Nanobody variants against a DUF465 protein

The target is a DUF465 domain-containing protein from Gammaproteobacteria. The site spans helical stretches and the loop between them, where hydrophobic side chains lie among charged, mostly acidic ones.

Target sequence: MLGENHSLNSDFPELKDTIAALNKNDTTFAEKAKEYEELDKEIRVLELKDAPIDDEAMHQLKHDRAVLKDVLYQRLLSESK

Starting nanobody sequence: QWQLVESGGGLVQAGGSLRLSCTASGFGRRVYMYGWYRQTAGNEREWVAFILSSGRTAYADSVKGRFTISRDNAKNTVYLQMNSLKPEDTAVYYCATFAESYGDSPRYRFYWGQGTPVTVSS

Predicted complex (target, then binder):
């Protein structure tokens, strides 16, 4: 239960039903949503454990997370028309 | 007892390729990251690349497009494929991991190998 799609549902609480539908019916969306959740969890783990990771490396991870979030959001918007 | 054992360093001409290997053993269950760093004389270690436990990779701008990090989970081995080498890539290359340490303090630690020297001649 803990850790399932919490980041995406937390980011877009008004779209929870759309997220659930797309996870069920759109394989590409489901794969990207899983990738986003895994990356978000990894970034949080590195931050919480004070990992001595270079600023450039952390910046790249956060950028990748933002790109995934944007792709997922645009797909959610297209479905909610 | 944990180990990080690097191999594959050597002398190569500019434009050439090398493949570095790092075999890891004795770490606990929580390995978060494997990475490659490098150090030239008189300078601090600089980050080169990492691969997360998920398989996601990242690269320093200076090596992007030329170097590839990969992992073979069955062999607990991380690789750095270095192509199109330049004299500026000359350094001692270190394998590193960030992992949870069972029962020890601090609970999370960054672990380093001994390094493997790479020399790129012009």
């Amino acid at each position: 239960m803990l850790g399932e799609n919490h980041s995406l549902n937390s980011d877009f609480p008004e779209l929870k039903d759309t997220i659930a539908a797309l996870n069920k019916n759109d394989t590409t969306f489901a794969e990207k949503a899983k990738e986003y959740e895994e990356l978000d969890k990894e970034i949080r783990v590195l931050e919480l454990k004070d990992a001595p990771i270079d600023d450039e490396a952390m910046h790249q991870l956060k950028h990748d997370r933002a790109v995934l979030k944007d792709v997922l959001y645009q797909r959610l918007l297209s479905e909610s028309k | 007892q944990w180990q990080l054992v690097e191999s594959g360093g050597g002398l190569v001409q500019a434009g050439g390729s090398l493949r570095l290997s790092c075999t890891a053993s004795g770490f606990g269950r929580r390995v978060y990251m494997y990475g490659w760093y490098r150090q030239t004389a008189g300078n601090e270690r600089e980050w080169v690349a990492f691969i997360l436990s998920s398989g996601r990779t990242a690269y320093a701008d200076s090596v992007k497009g030329r170097f590839t990090i990969s992992r073979d989970n069955a062999k607990n081995t991380v690789y750095l494929q270095m192509n199109s080498l330049k004299p500026e890539d000359t350094a001692v290359y270190y394998c590193a991991t960030f992992a949870e340490s069972y029962g020890d303090s601090p609970r999370y630690r960054f672990y380093w190998g001994q390094g493997t020297p790479v020399t790129v001649s012009s």

Residues are numbered sequentially along each chain, not by an antibody scheme. All structures and outcomes here are computed, and none is measured in the laboratory. Each variant is built on and compared with the incumbent, the best design so far, and its edits carry forward only if it takes that place.

1. What does S53N do in CDR2, where the serine only grazes target E42? The edit is predicted to be harmless but brings no gain, so the starting design remains the incumbent. Asparagine makes equally faint contact with E42, which suggests that neither side chain contributes much in this setting.

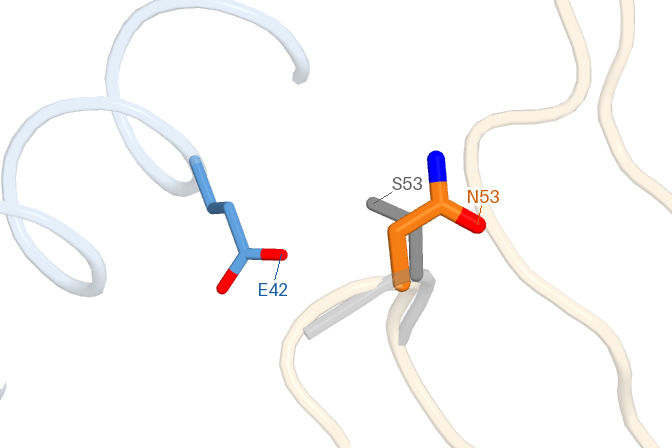
S53N beside target E42, with the old side chain in gray, the new one in orange and the target in blue. Dashes in these pictures mark polar contacts in a single prediction; some don't hold up in repeat predictions, and the text doesn't count them.

2. How does F98T fare in CDR3, where the phenylalanine rests against target L46, K49, A51 and P52? Predicted affinity is about the same, and the edit is left behind. Threonine just brushes target V45 and the nanobody shifts. New packing elsewhere, including binder W47 against target I53, may offset what is lost.

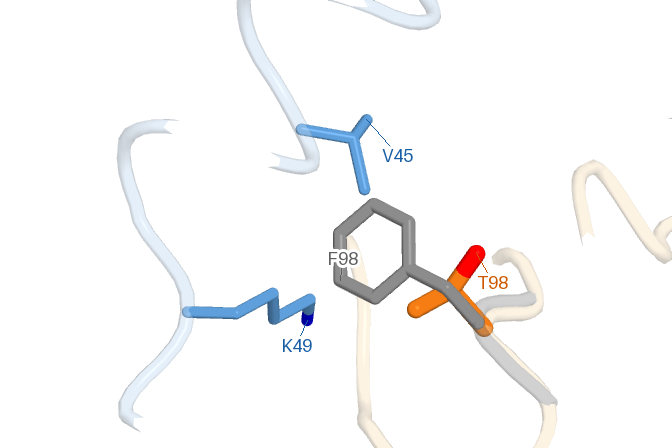
F98T with target V45 and K49, the old binder superimposed on the new pose.

3. What happens with V31I/Y32F in CDR1, where the valine has no consistent target contact and the tyrosine lies against target V45 and K49? The calculation has no real preference, so the incumbent stays. Binder I31 still finds no steady partner, while F32 touches target E42, V45 and L46. This packing may balance the loss of binder Y108's hydrogen bond to target K49.

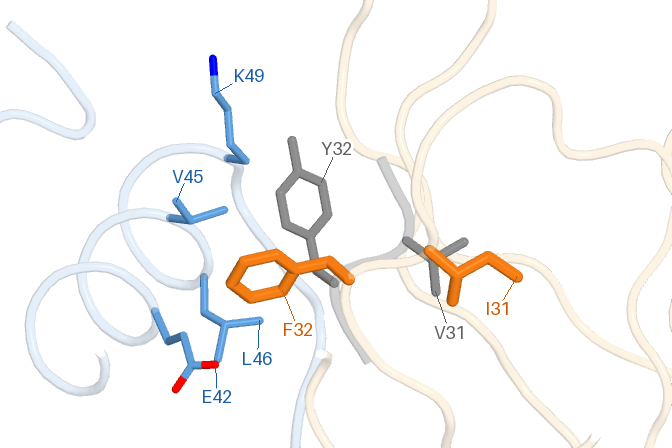
V31I/Y32F with target E42, V45, L46 and K49.

4. What comes of M33G/R56I? In CDR1, M33 scarcely reaches target I53, while R56 in CDR2 forms salt bridges with target E35 and D64 and lies along L39 and L61. The pair is predicted to be harmful and is dropped. No reliable pose emerges. Losing a positive charge beside acidic residues could matter, as could glycine's flexibility, but the effects cannot be separated.

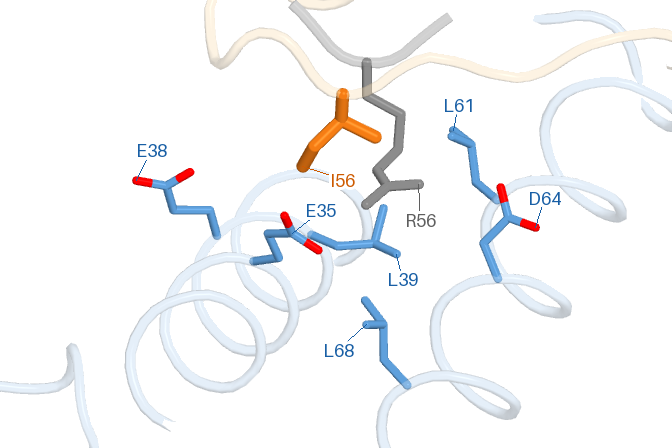
R56I with target E35, E38, L39, L61, D64 and L68.

5. What does Y32F do alone, taking the hydroxyl off the CDR1 ring that meets target V45 and K49? Expected affinity hardly moves, and tyrosine is retained. Phenylalanine keeps the V45 contact, although binder Y108 again loses its hydrogen bond to target K49 and some packing lapses elsewhere. The hydroxyl appears dispensable.

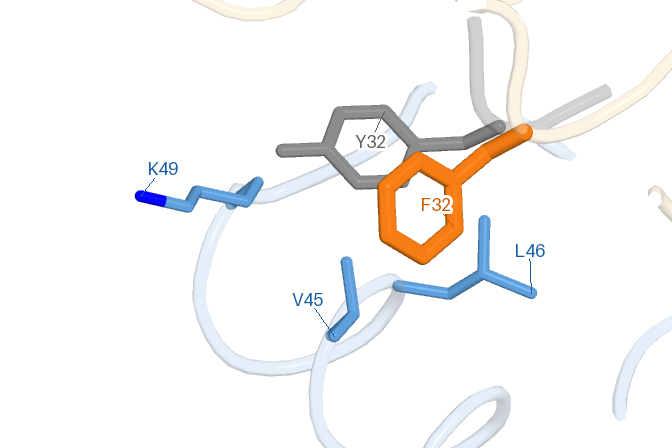
Y32F with target V45, L46 and K49.

6. How does F98K compare, putting a positive charge where the CDR3 ring covers target L46, K49, A51 and P52? It is predicted to be harmless, without displacing the incumbent. The pose moves, and lysine lies against target V45 and forms a salt bridge with D50. Backbone hydrogen bonds from the binder to target E56 and Q60 disappear, so the rearrangement looks like an even trade.

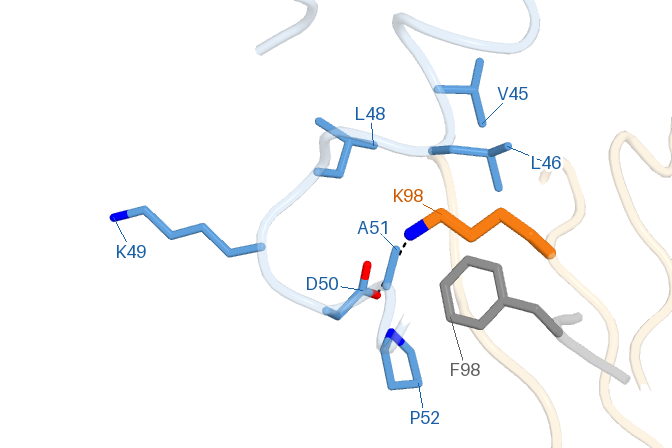
F98K with target V45, L46, L48, K49, D50, A51 and P52.

7. What is the effect of L52F, at a CDR2 leucine that sits against target E42 and L61? Predicted affinity decreases, and leucine stays. The complex is too uncertain to assign new contacts, but a larger, rigid ring may fit poorly in the space leucine occupies.

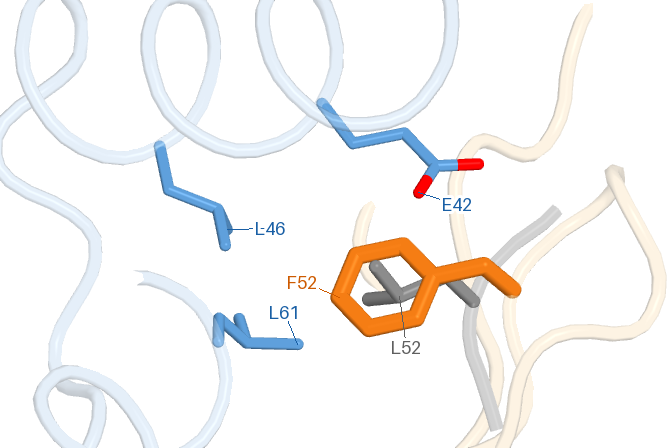
L52F with target E42, L46 and L61.

8. What follows from Y108D in CDR3, where the tyrosine leans on target K49 and hydrogen-bonds to it? The edit is expected to enhance affinity, and this variant becomes the incumbent. Aspartate stays in contact with K49 and forms a salt bridge with it. A full negative charge probably suits the lysine's amino group better than a neutral hydroxyl does.

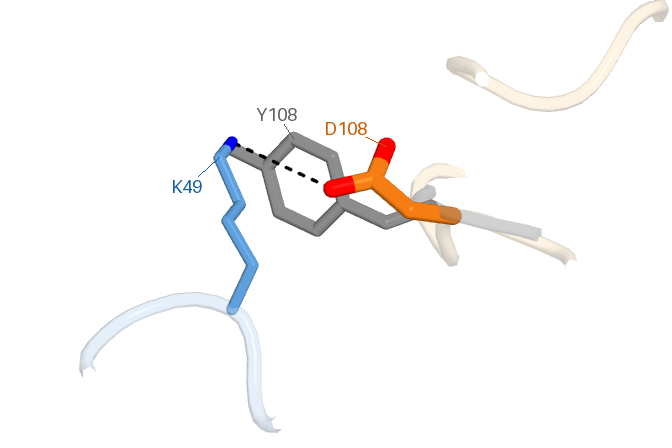
Y108D with target K49.

9. How does Y32W/L52V fare, enlarging the CDR1 ring now resting on target V45 and shortening the CDR2 leucine beside target E42 and L61? The calculation disfavors it, and neither edit is kept. With no dependable pose, the cause is open: tryptophan might crowd the helix, valine might fall short of its partners, or both.

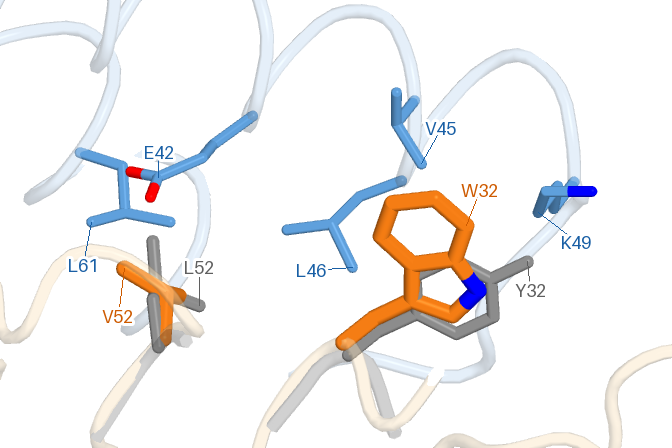
Y32W/L52V with target E42, V45, L46, K49 and L61.

10. What about F50R/F98V, replacing the CDR2 ring that touches target A57 and the CDR3 ring over target L46, K49, A51 and P52? Predicted affinity decreases sharply, leaving the incumbent in place. The model settles on no trustworthy pose. Burying arginine against a nonpolar surface may be costly, and valine offers less packing area, but neither edit can be singled out.

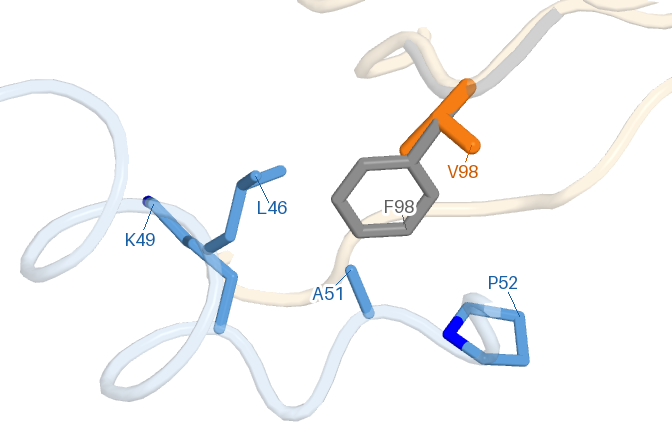
F98V with target L46, K49, A51 and P52, the variant superimposed on the earlier design's pose.

11. Where does R56Y/F98L lead? The CDR2 arginine pairs with target E35 and D64 and touches L39 and L61, while the CDR3 phenylalanine meets target L46, K49, A51 and P52. The combination is strongly disfavored by the calculation and is discarded. Its pose is unreliable, so lost charge pairing and reduced CDR3 packing are only possible explanations.

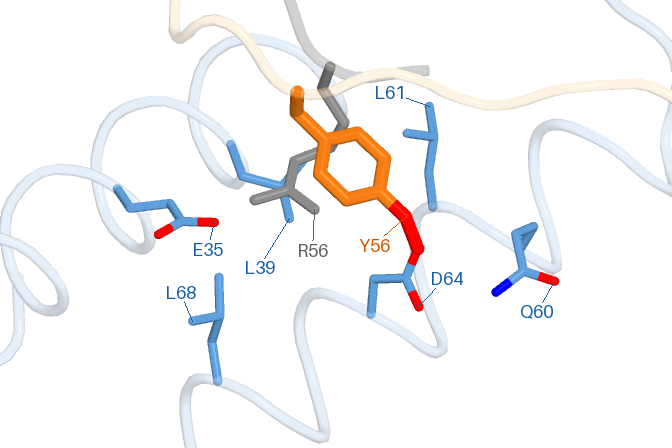
R56Y with target E35, L39, Q60, L61, D64 and L68.

12. What does S53N/R56H do in CDR2? The serine now hydrogen-bonds to target E42, and the arginine still bridges to target E35 and D64 while contacting L39 and L61. The pair is predicted to be helpful, and both edits join Y108D in the incumbent. Binder N53 makes a backbone hydrogen bond to E42, while H56 nestles against L39 and D64 and hydrogen-bonds to the latter. Binder S54 gains contact with target E38, and binder K64 replaces Y59 as a hydrogen-bond partner of target Q60. The compact histidine may let the loop seat better. S53N alone is neutral in the starting design, which points toward R56H, although the changed background leaves room for a joint effect.

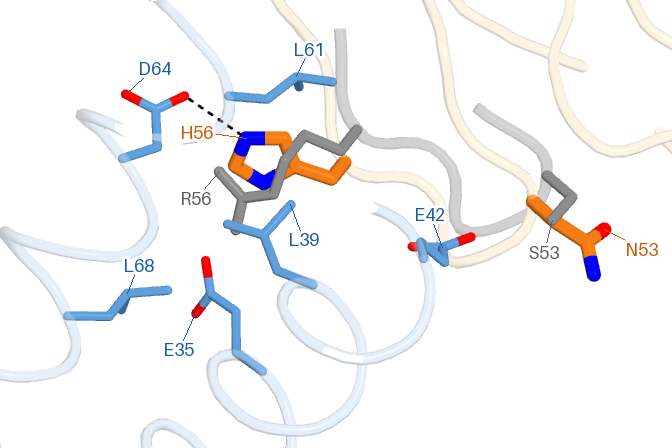
S53N/R56H with target E35, L39, E42, L61, D64 and L68.

13. What happens when H56M replaces that histidine, which touches target L39 and hydrogen-bonds to target D64? The edit is expected to reduce affinity greatly, so histidine stays. Methionine keeps the L39 contact but no longer engages D64. Hydrophobic contact alone seems insufficient here, probably because the aspartate needs a hydrogen-bond donor.

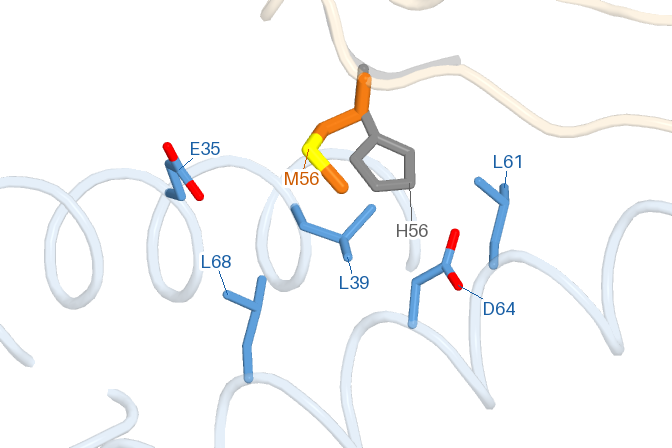
H56M with target E35, L39, L61, D64 and L68.

14. How does A58I compare, at a CDR2 alanine that contacts target Q60? Predicted affinity increases, and the edit is carried into the incumbent. Isoleucine reaches target A57 and L61 as well as Q60, and binder Y59 regains its backbone hydrogen bond to Q60. The larger branched side chain likely fills space along the helix that alanine leaves empty.

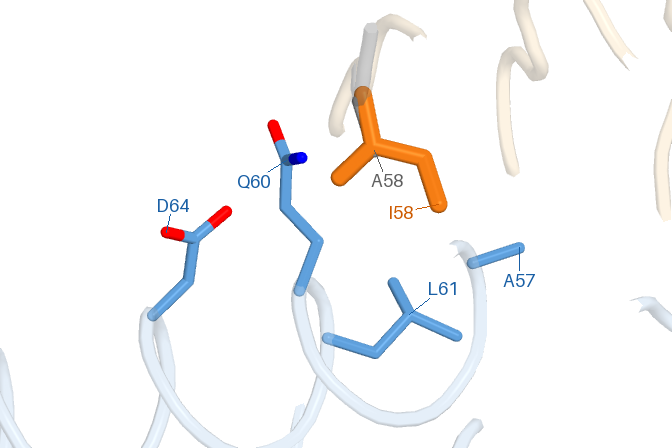
A58I with target A57, Q60, L61 and D64.

15. What comes of L52S, placing a small polar residue where the CDR2 leucine meets target E42 and L61? It is predicted to be harmful and is not adopted. Serine hydrogen-bonds to E42, but the L61 contact goes, as does binder N53's backbone bond to E42. Taken with L52F, this suggests that the position depends on leucine's size and shape as well as its nonpolar character.

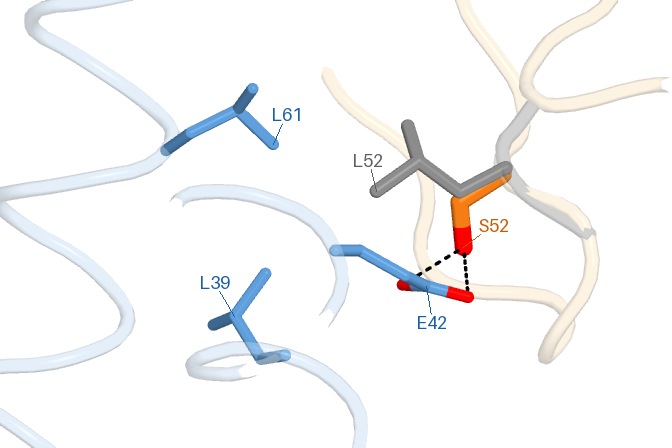
L52S with target L39, E42 and L61.

16. What is the effect of S54N/F110W? In CDR2, S54 touches target E38 and hydrogen-bonds to E42 through both backbone and side chain, while F110 in CDR3 rests on target P52 and I53. A large decrease in affinity is predicted, and the incumbent stands. Binder N54 touches E38 and E42 without those bonds, and W110 retains only P52. Backbone bonds from binder N53 to target E42 and binder D61 to target E56 also vanish. Disruption around E42 is a plausible cause, but the bulkier tryptophan may share responsibility.

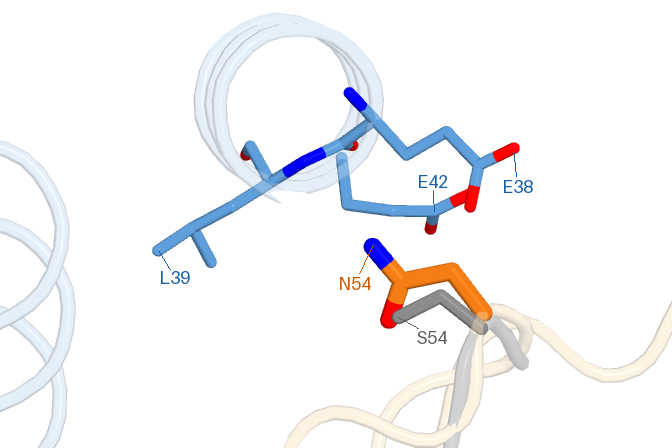
S54N with target E38, L39 and E42.

17. How does F98R fare, with the incumbent's CDR3 ring still lying across target L46, K49, A51 and P52? The calculation strongly disfavors it, and phenylalanine is retained. Arginine only skims L46, K49 and P52, and binder Y59 loses its backbone bond to target Q60. Threonine and lysine are tolerated here in the starting design, but both come with a shifted pose. This variant seems to give up the ring's packing without comparable compensation.

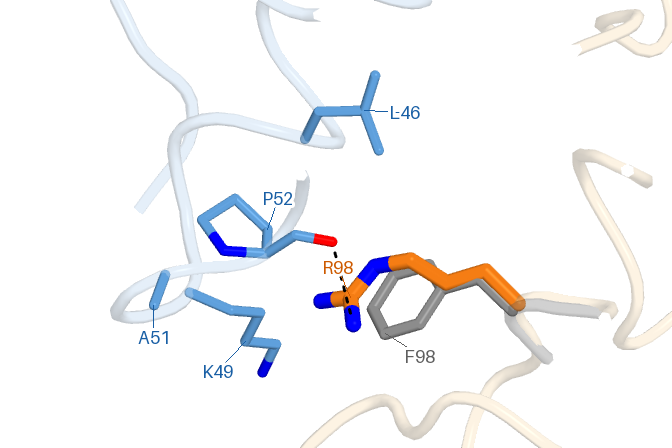
F98R with target L46, K49, A51 and P52.

The best design overall is variant 14, carrying S53N/R56H/A58I/Y108D. The calculation favors it far above the start and models its interface with confidence.

Final sequence: QWQLVESGGGLVQAGGSLRLSCTASGFGRRVYMYGWYRQTAGNEREWVAFILNSGHTIYADSVKGRFTISRDNAKNTVYLQMNSLKPEDTAVYYCATFAESYGDSPRDRFYWGQGTPVTVSS

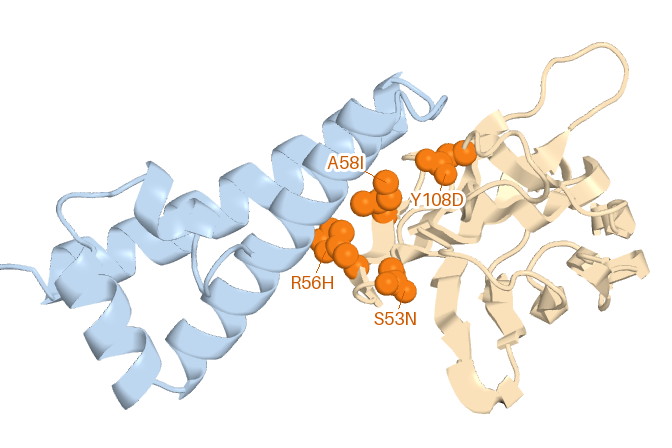
The whole final complex, with the target in pale blue, the binder in pale orange and side chains that differ from the start as orange spheres.

What does this target want from a binder? Along the helices, the predictions favor a closely fitted CDR2: leucine at 52 against target E42 and L61, a branched hydrophobic residue such as isoleucine at 58, and a compact hydrogen-bond donor such as histidine at 56, facing target D64. In the favored arrangement, binder N53 and the small S54 hydrogen-bond to target E42.

Near the target's loop, the predictions favor an acidic residue at binder position 108 to pair with target K49, with binder F98 and F110 covering the surface around target P52. Binder Y37, W47 and F50 complete the modelled interface from target I53 to A57, though none is varied alone.

The predictions argue against phenylalanine or serine at binder position 52, methionine at 56 and arginine at 98. Arginine at 50, asparagine at 54 and tryptophan at 110 also warrant caution, though each is disfavored only as part of a pair. Conservative edits at binder positions 31 and 32 are expected to make little difference.